The target is a nuclear transport factor 2 family protein from a Planococcus species.

Target sequence: MAIMKTRDFFEQVNQAFLDNDTSFIKENVTEDVVWTMAGEGVIRGKTAFVEFMEKMGMGDDRDGTLTIDNIITEGPQTAVIGKMTGTMEGTMKTYLYCDIYLLDEQQNGKIKELTSFVTEMKE

Starting binder sequence: QRLRLEITDENAPDFDEVVIAFFDKYLERNGLPPEIEDLERNFDEIAGEFSRPPQKAFRLYLRLKRRR

Modelled complex:
């Protein structure tokens, strides 16, 4: 079965990150999911993923945004590219991001791997 | 030698301790001051070495350190 997710799905994932909607994440990642923050760190496992969101999630940034500029899909992998804004220590910061999802064909397209590339726009 | 923050299903119950240990070592290796006031004053410069999620982990570290 082809693993096909639409832009709406990735909008829902981004909204879950913005809202710290861990229920959505629990339903849509595998038990052995790996979230790699390129160059910074790694989260291994669904429990760890959920705990990280609860402790470190974007929901604490009440003015935060997470928009999609482009989506590029090849096979089971999808790169979601866009901009992220949020307030850090009272200062609004803007980041460019690329989140690369690997979906698990055996688990109805649940997220098996997420690799995040994020760079701050410093002006 | 590059330090990496790693959270797993095994260590997730000790999340705060993992974050403390990571940043204590990071600051030591990079010759950064351990004093909370200096870290807070220079937050943007220090945090600029991280992408967004580790920046939030650094903020948690400072909050936990302030309780000491």
């Amino acid at each position: 079965m082809a693993i096909m997710k639409t832009r709406d799905f990735f909008e829902q994932v981004n909204q879950a990150f913005l809202d710290n909607d861990t229920s959505f994440i629990k339903e849509n990642v595998t038990e052995d999911v790996v979230w790699t923050m390129a160059g910074e760190g790694v989260i291994r496992g669904k429990t760890a993923f959920v705990e990280f969101m609860e402790k470190m999630g974007m929901g604490d940034d009440r003015d935060g945004t997470l928009t999609i500029d482009n989506i590029i899909t090849e096979g089971p992998q999808t790169a979601v590219i866009g901009k992220m804004t949020g307030t850090m220590e009272g200062t609004m910061k803007t980041y460019l991001y690329c989140d690369i999802y690997l979906l698990d064909e055996q688990q109805n397209g649940k997220i098996k791997e997420l690799t995040s590339f994020v760079t701050e726009m410093k002006e | 030698q590059r330090l990496r923050l790693e959270i797993t299903d095994e260590n997730a119950p000790d999340f705060d301790e993992v974050v403390i240990a990571f940043f204590d070592k990071y600051l030591e290796r990079n010759g950064l001051p351990p004093e909370i006031e200096d870290l807070e004053r220079n937050f943007d410069e220090i945090a600029g070495e991280f992408s967004r999620p580790p920046q939030k982990a650094f903020r948690l570290y400072l909050r936990l350190k302030r309780r000491r």

All structures and changes in binding described here are computed predictions, and none has been measured.

### Candidate 1: S51G

The binder's S51, in a loop, hydrogen bonds through its backbone to target E40 and rests against V118. With S51G adopted, the binder is predicted to bind the target as before. Glycine loses the V118 contact but keeps the hydrogen bond, which needs no side chain and may be what matters more here. The starting design remains the running best.

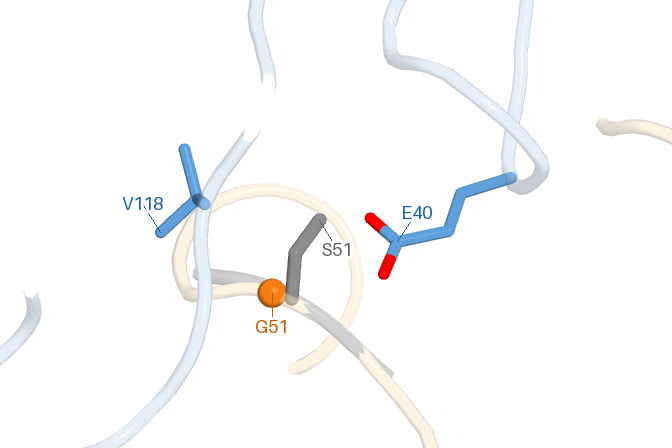
S51G beside target E40 and V118, with the old side chain gray, the new one orange and target residues blue. In every panel, a dashed line is a polar contact in that particular model; the text follows the consensus of the predictions, so the two can differ.

### Candidate 2: F15L

F15, on the binder's first helix, lies against target E51, F52, K55 and M56. Predicted binding after F15L is on par with that of the running best. Leucine keeps all of these except F52, which binder I7 now reaches, so a smaller hydrophobic side chain seems adequate. The substitution is not kept.

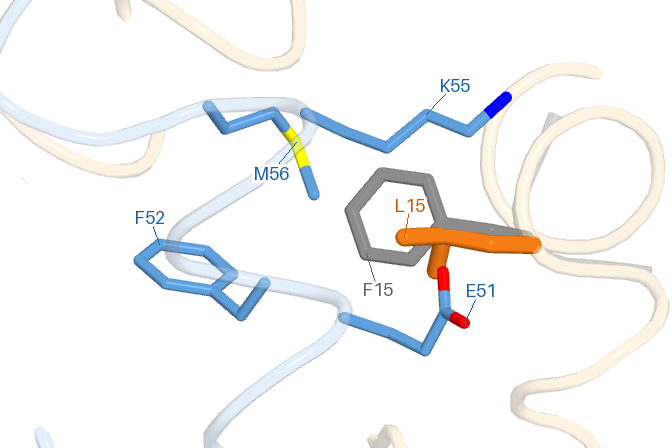
F15L with target E51, F52, K55 and M56.

### Candidate 3: R4A and D9Q

These loop residues flank the binder's strand. R4 touches target V42 near the like-charged R44, while D9 pairs backbones with R44, touches G45 and T47, and hydrogen bonds to the backbone of T47 and A48.

Against the running best, R4A with D9Q likely loses on binding. A4 hardly reaches the target, Q9 lacks the bonds to T47 and A48, and binder R52 and Q55 lose contact with target Y95. Aspartate is well suited to capping the start of a helix, so losing that cap may be the cost, but the substitutions are not separated. Both are dropped.

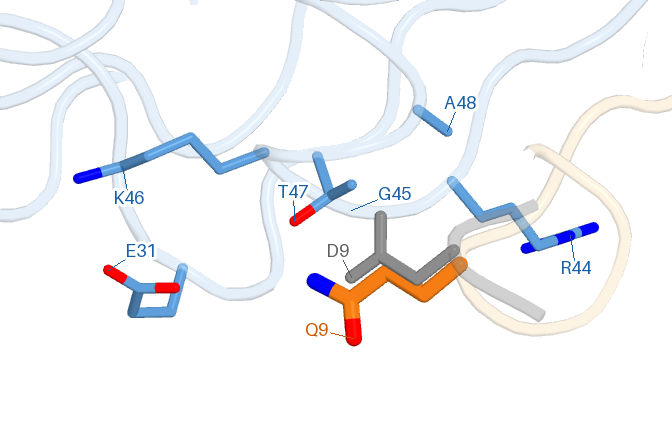
D9Q with target R44, G45, T47 and A48.

### Candidate 4: R4Q

Here only binder R4 changes, the residue that touches target V42 close to R44. Swapping in R4Q is expected to leave an equally good binder. Glutamine rests on target E40 instead, and removing the like-charge pairing brings no evident gain. Arginine looks dispensable, which hints that D9Q caused the previous loss, although alanine is untested alone. R4 stays.

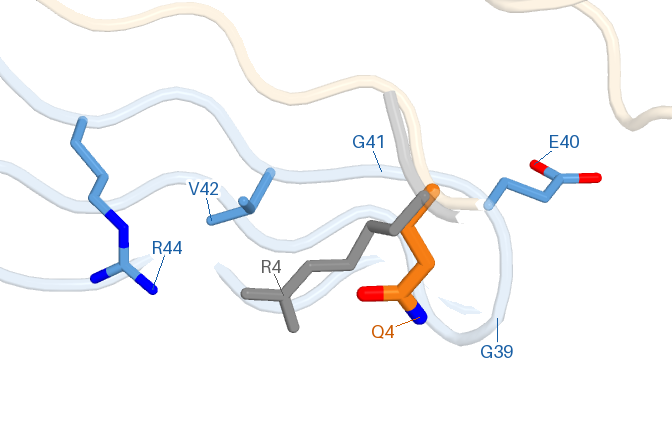
R4Q with target E40, V42 and R44.

### Candidate 5: A12V and R52Y

The binder's loop residue A12 touches target A48 and E51. R52, on its third helix, forms a salt bridge with target D61 and lies against M84, G86 and Y95.

Once both substitutions are adopted, the modelled binder holds the target more tightly. V12 keeps alanine's partners. Y52 hydrogen bonds to D61 and adds M58 and M88 to arginine's packing partners, while binder K56 gains a salt bridge to target D60. A ring plausibly suits this methionine-rich patch better than a charge does, though valine may contribute too. This becomes the running best.

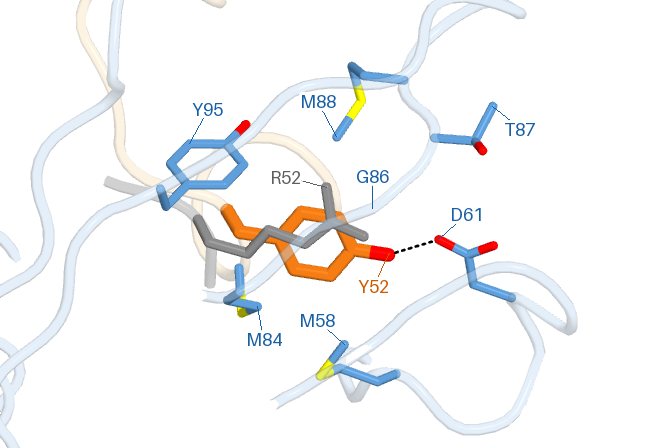
R52Y with target M58, D61, M84, G86, M88 and Y95.

### Candidate 6: R2E and F15Y

Near the binder's N-terminus, R2 hydrogen bonds to the backbone of target G39, and F15 now sits on target F52, K55 and M56. Computed binding after R2E and F15Y is worse than that of the running best. E2 loses the hydrogen bond, and Y15 keeps the same neighbors. A new negative charge near target E40 or a hydroxyl in a greasy patch could each be responsible. Neither is carried forward.

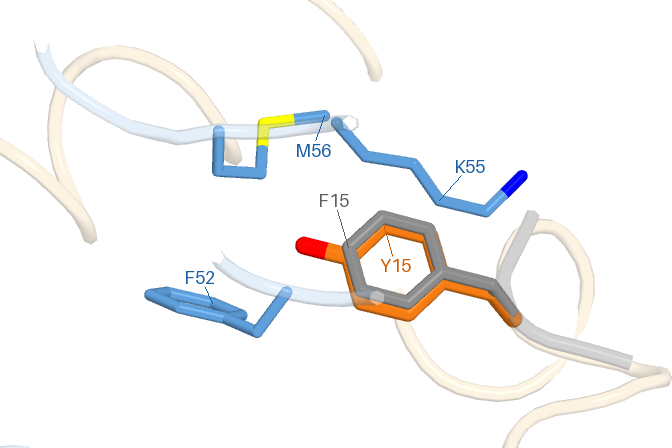
F15Y with target F52, K55 and M56.

### Candidate 7: I7H and F50Y

I7, in the binder's strand, makes backbone hydrogen bonds with target V42 and R44 and leans on I43. The binder's loop residue F50 only grazes target E40.

Against the running best, this pair likely loses on binding by a wide margin. No reliable pose emerges, so there are no new contacts to read. A polar histidine could plausibly unsettle the hydrophobic side of the strand pairing, but F50Y cannot be cleared. Both are discarded.

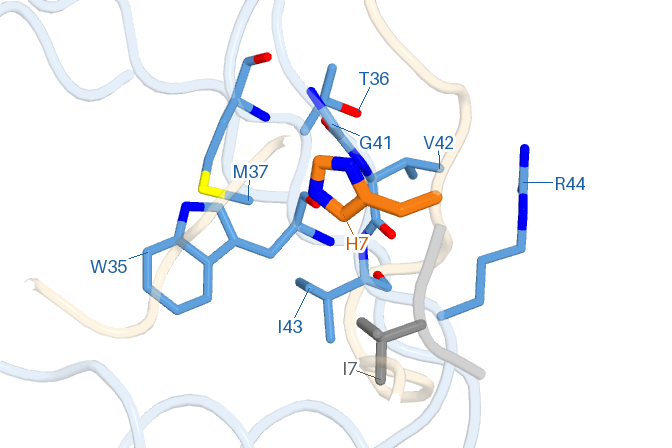
I7H laid onto the earlier design's pose, with target V42, I43 and R44.

### Candidate 8: Y52P

The binder's Y52 covers target M58, M84, G86, M88 and Y95 and hydrogen bonds to D61. Swapping in Y52P is predicted to leave a stronger binder. Proline touches only M84 and Y95, so the contacts do not explain the gain. It sits at the start of the third helix, where its rigidity may help set the backbone while still offering a nonpolar surface. P52 joins V12 in the running best.

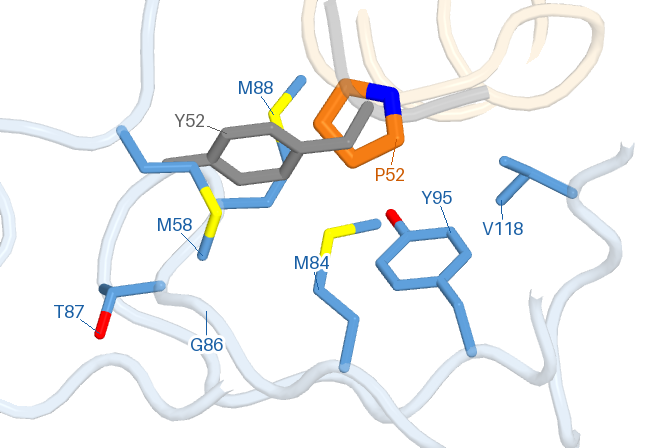
Y52P with target M58, M84, G86, M88 and Y95.

### Candidate 9: K56E

K56, on the binder's third helix, lies against target M56, hydrogen bonds to the backbone of G57 and forms a salt bridge with D60. With K56E adopted, the binder is expected to bind as before. Glutamate keeps only the M56 contact, while binder D16 picks up a salt bridge to target K55. Lysine's polar contacts appear to be worth little, or their loss is offset. K56 is retained.

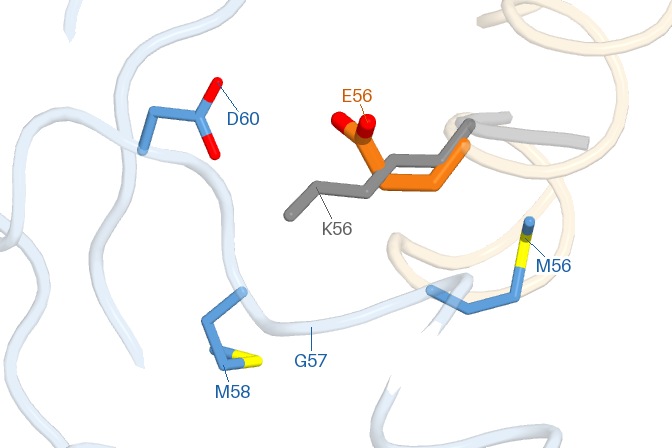
K56E with target M56, G57 and D60.

### Candidate 10: L5F

The binder's L5 pairs its backbone with target E40 and V42, joining the two proteins strand to strand. Predicted binding after L5F is far worse than that of the running best, and the model finds no dependable pose. Phenylalanine could make the same backbone bonds, so the likely trouble is bulk, either against the target or within the binder's own fold. L5 stays.

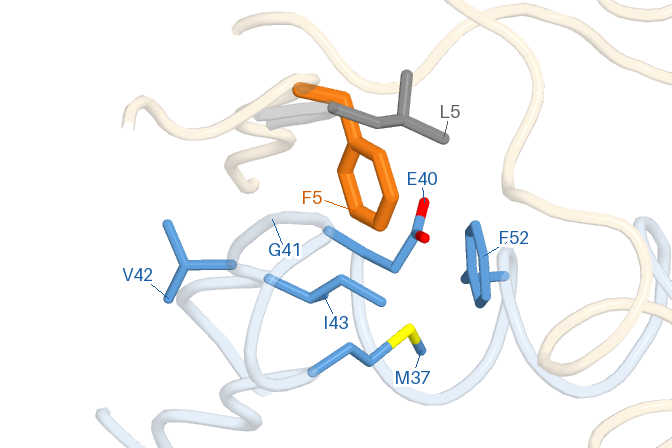
L5F with target M37, E40, V42, I43 and F52.

### Candidate 11: T8M

T8, at the end of the binder's strand, rests against target R44. Against the running best, T8M likely loses on binding. Methionine still touches R44, but contacts shift elsewhere: binder I7, V12 and F15 gain neighbors, while R4 leaves target V42 and K56 loses its bond to G57. These changes give no clear explanation, though beta-branched threonine may hold the strand's shape better. The substitution is dropped.

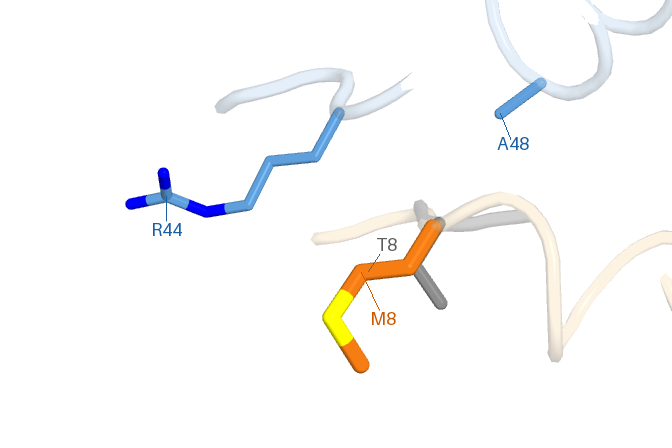
T8M with target R44 and A48.

### Candidate 12: A57V

A57, on the binder's third helix, only brushes target M56. Swapping in A57V is predicted to leave a much weaker binder, with no trustworthy pose. So slight a contact cannot account for this. Valine is bulkier and less comfortable in a helix, and it may disturb the packing that positions this part of the binder. A57 is kept.

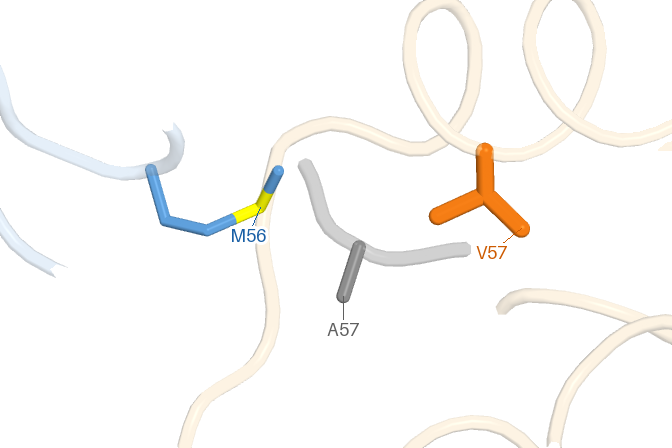
A57V laid onto the earlier design's pose, with target M56.

### Candidate 13: K56I

This returns to binder K56, with its contacts to target M56, G57 and D60. Once K56I is adopted, the modelled binder holds the target more loosely. Isoleucine keeps only M56, and binder D16 again pairs with target K55. Glutamate gave up the same polar contacts without a predicted penalty, so their loss is an unlikely explanation. A branched hydrophobic residue probably suits this helical position less well than a long polar one. The running best is unchanged.

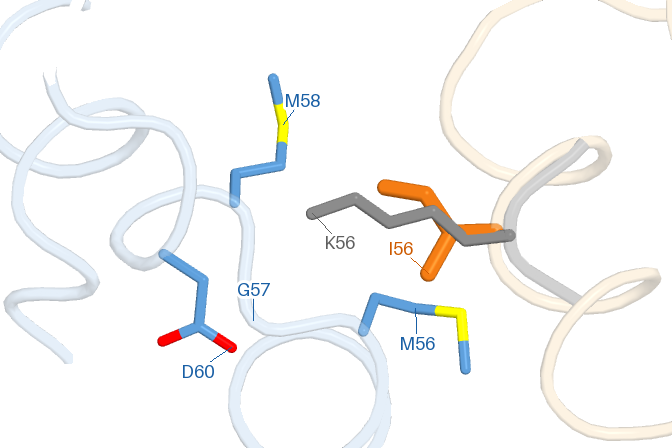
K56I with target M56, G57 and D60.

### Candidate 14: R2H

The binder's R2, in the loop before the strand, donates a hydrogen bond to the backbone of target G39. Computed binding after R2H is on par with that of the running best. Histidine scarcely touches G39, so that bond seems expendable. The earlier loss with R2E and F15Y therefore more likely reflects the negative charge or the tyrosine. R2H is not adopted.

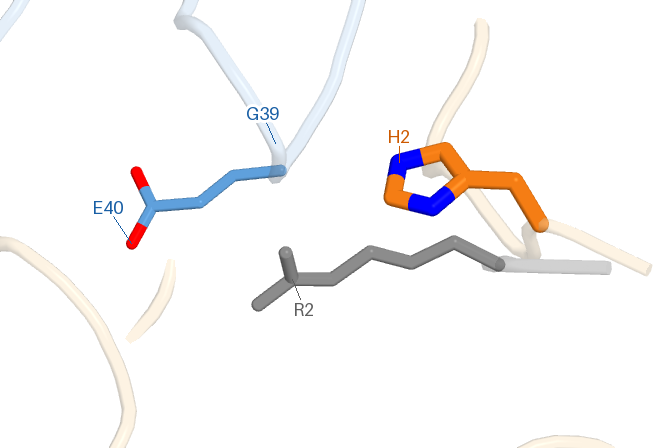
R2H with target G39 and E40.

### Candidate 15: E6R and F50V

E6, in the binder's strand, lies on target V42, and the binder's F50 now rests against target E40. Against the running best, E6R with F50V likely loses heavily on binding, and no convincing pose is found. Arginine would put a positive charge near target R44, which formed a salt bridge with E6 in the starting design. Valine also removes a large ring that may support the binder's loop. Either could be the cause, and both are discarded.

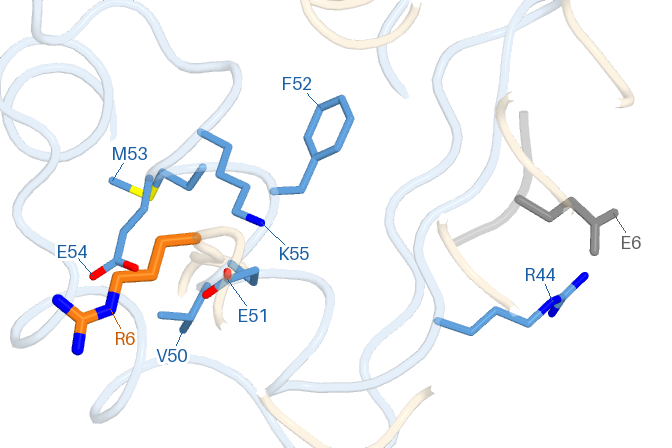
E6R laid onto the earlier design's pose, with target residues including R44, E51 and F52.

### Candidate 16: P54L

P54, early in the binder's third helix, touches target M37 and E40. Swapping in P54L is expected to leave a stronger binder. Leucine touches only E40, while binder E49 gains a salt bridge to target K122. Replacing the last of three consecutive prolines may relax the helix and let the preceding loop settle, though the contacts alone do not establish this. The substitution is kept.

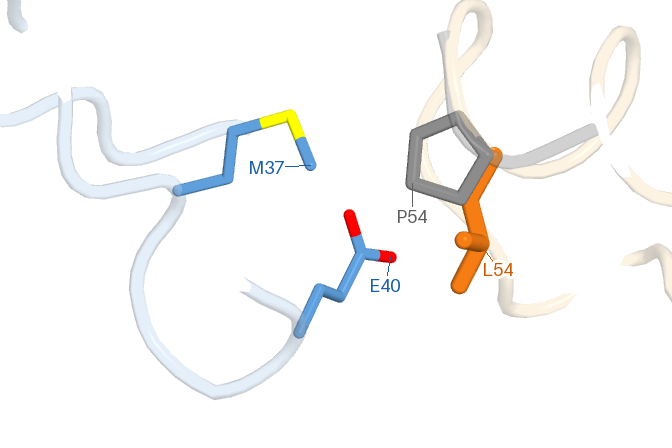
P54L with target M37 and E40.

### The overall best design

The best design carries A12V, R52P and P54L. It is predicted to bind far better than the starting design, with a confidently modelled interface.

Final binder sequence: QRLRLEITDENVPDFDEVVIAFFDKYLERNGLPPEIEDLERNFDEIAGEFSPPLQKAFRLYLRLKRRR

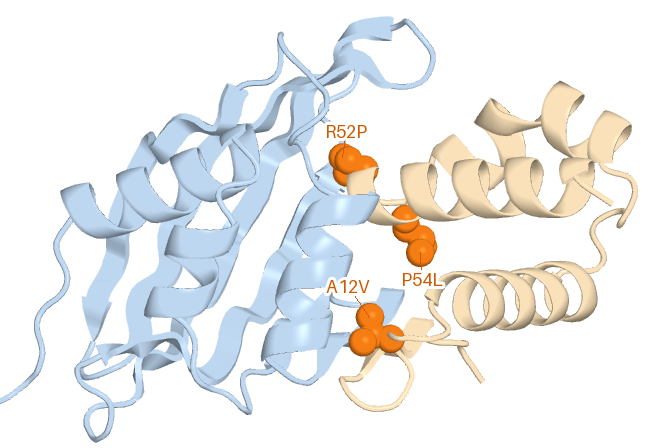
The final complex, with the target pale blue, the binder pale orange and side chains that differ from the start as orange spheres.

### What this target wants from a binder

The predictions favor a binder strand paired with target E40, V42 and R44. Keep leucine at binder position 5 and threonine at 8, and avoid phenylalanine and methionine there, respectively. E6 beside target R44, hydrophobic I7 against I43 and the capping D9 at T47 and A48 also look worth keeping, as does F50, although each was changed only alongside another residue.

Next to the strand, the models favor nonpolar packing: V12 against target A48 and E51, though its own contribution is unresolved, and phenylalanine or leucine at 15 against K55 and M56.

On the binder's third helix, the preferred combination is P52 on target M84, M88 and Y95, the unchanged P53 on M37 and F52, and L54 on E40. Position 56 accepts a long polar side chain of either charge, and 57 is best left as alanine. Avoid beta-branched residues at both.

Binder positions 2, 4 and 51 each tolerate a substitution without predicted gain. Across these candidates, predicted binding seems to depend more on side chains that fit the local backbone and available space than on added contacts or salt bridges.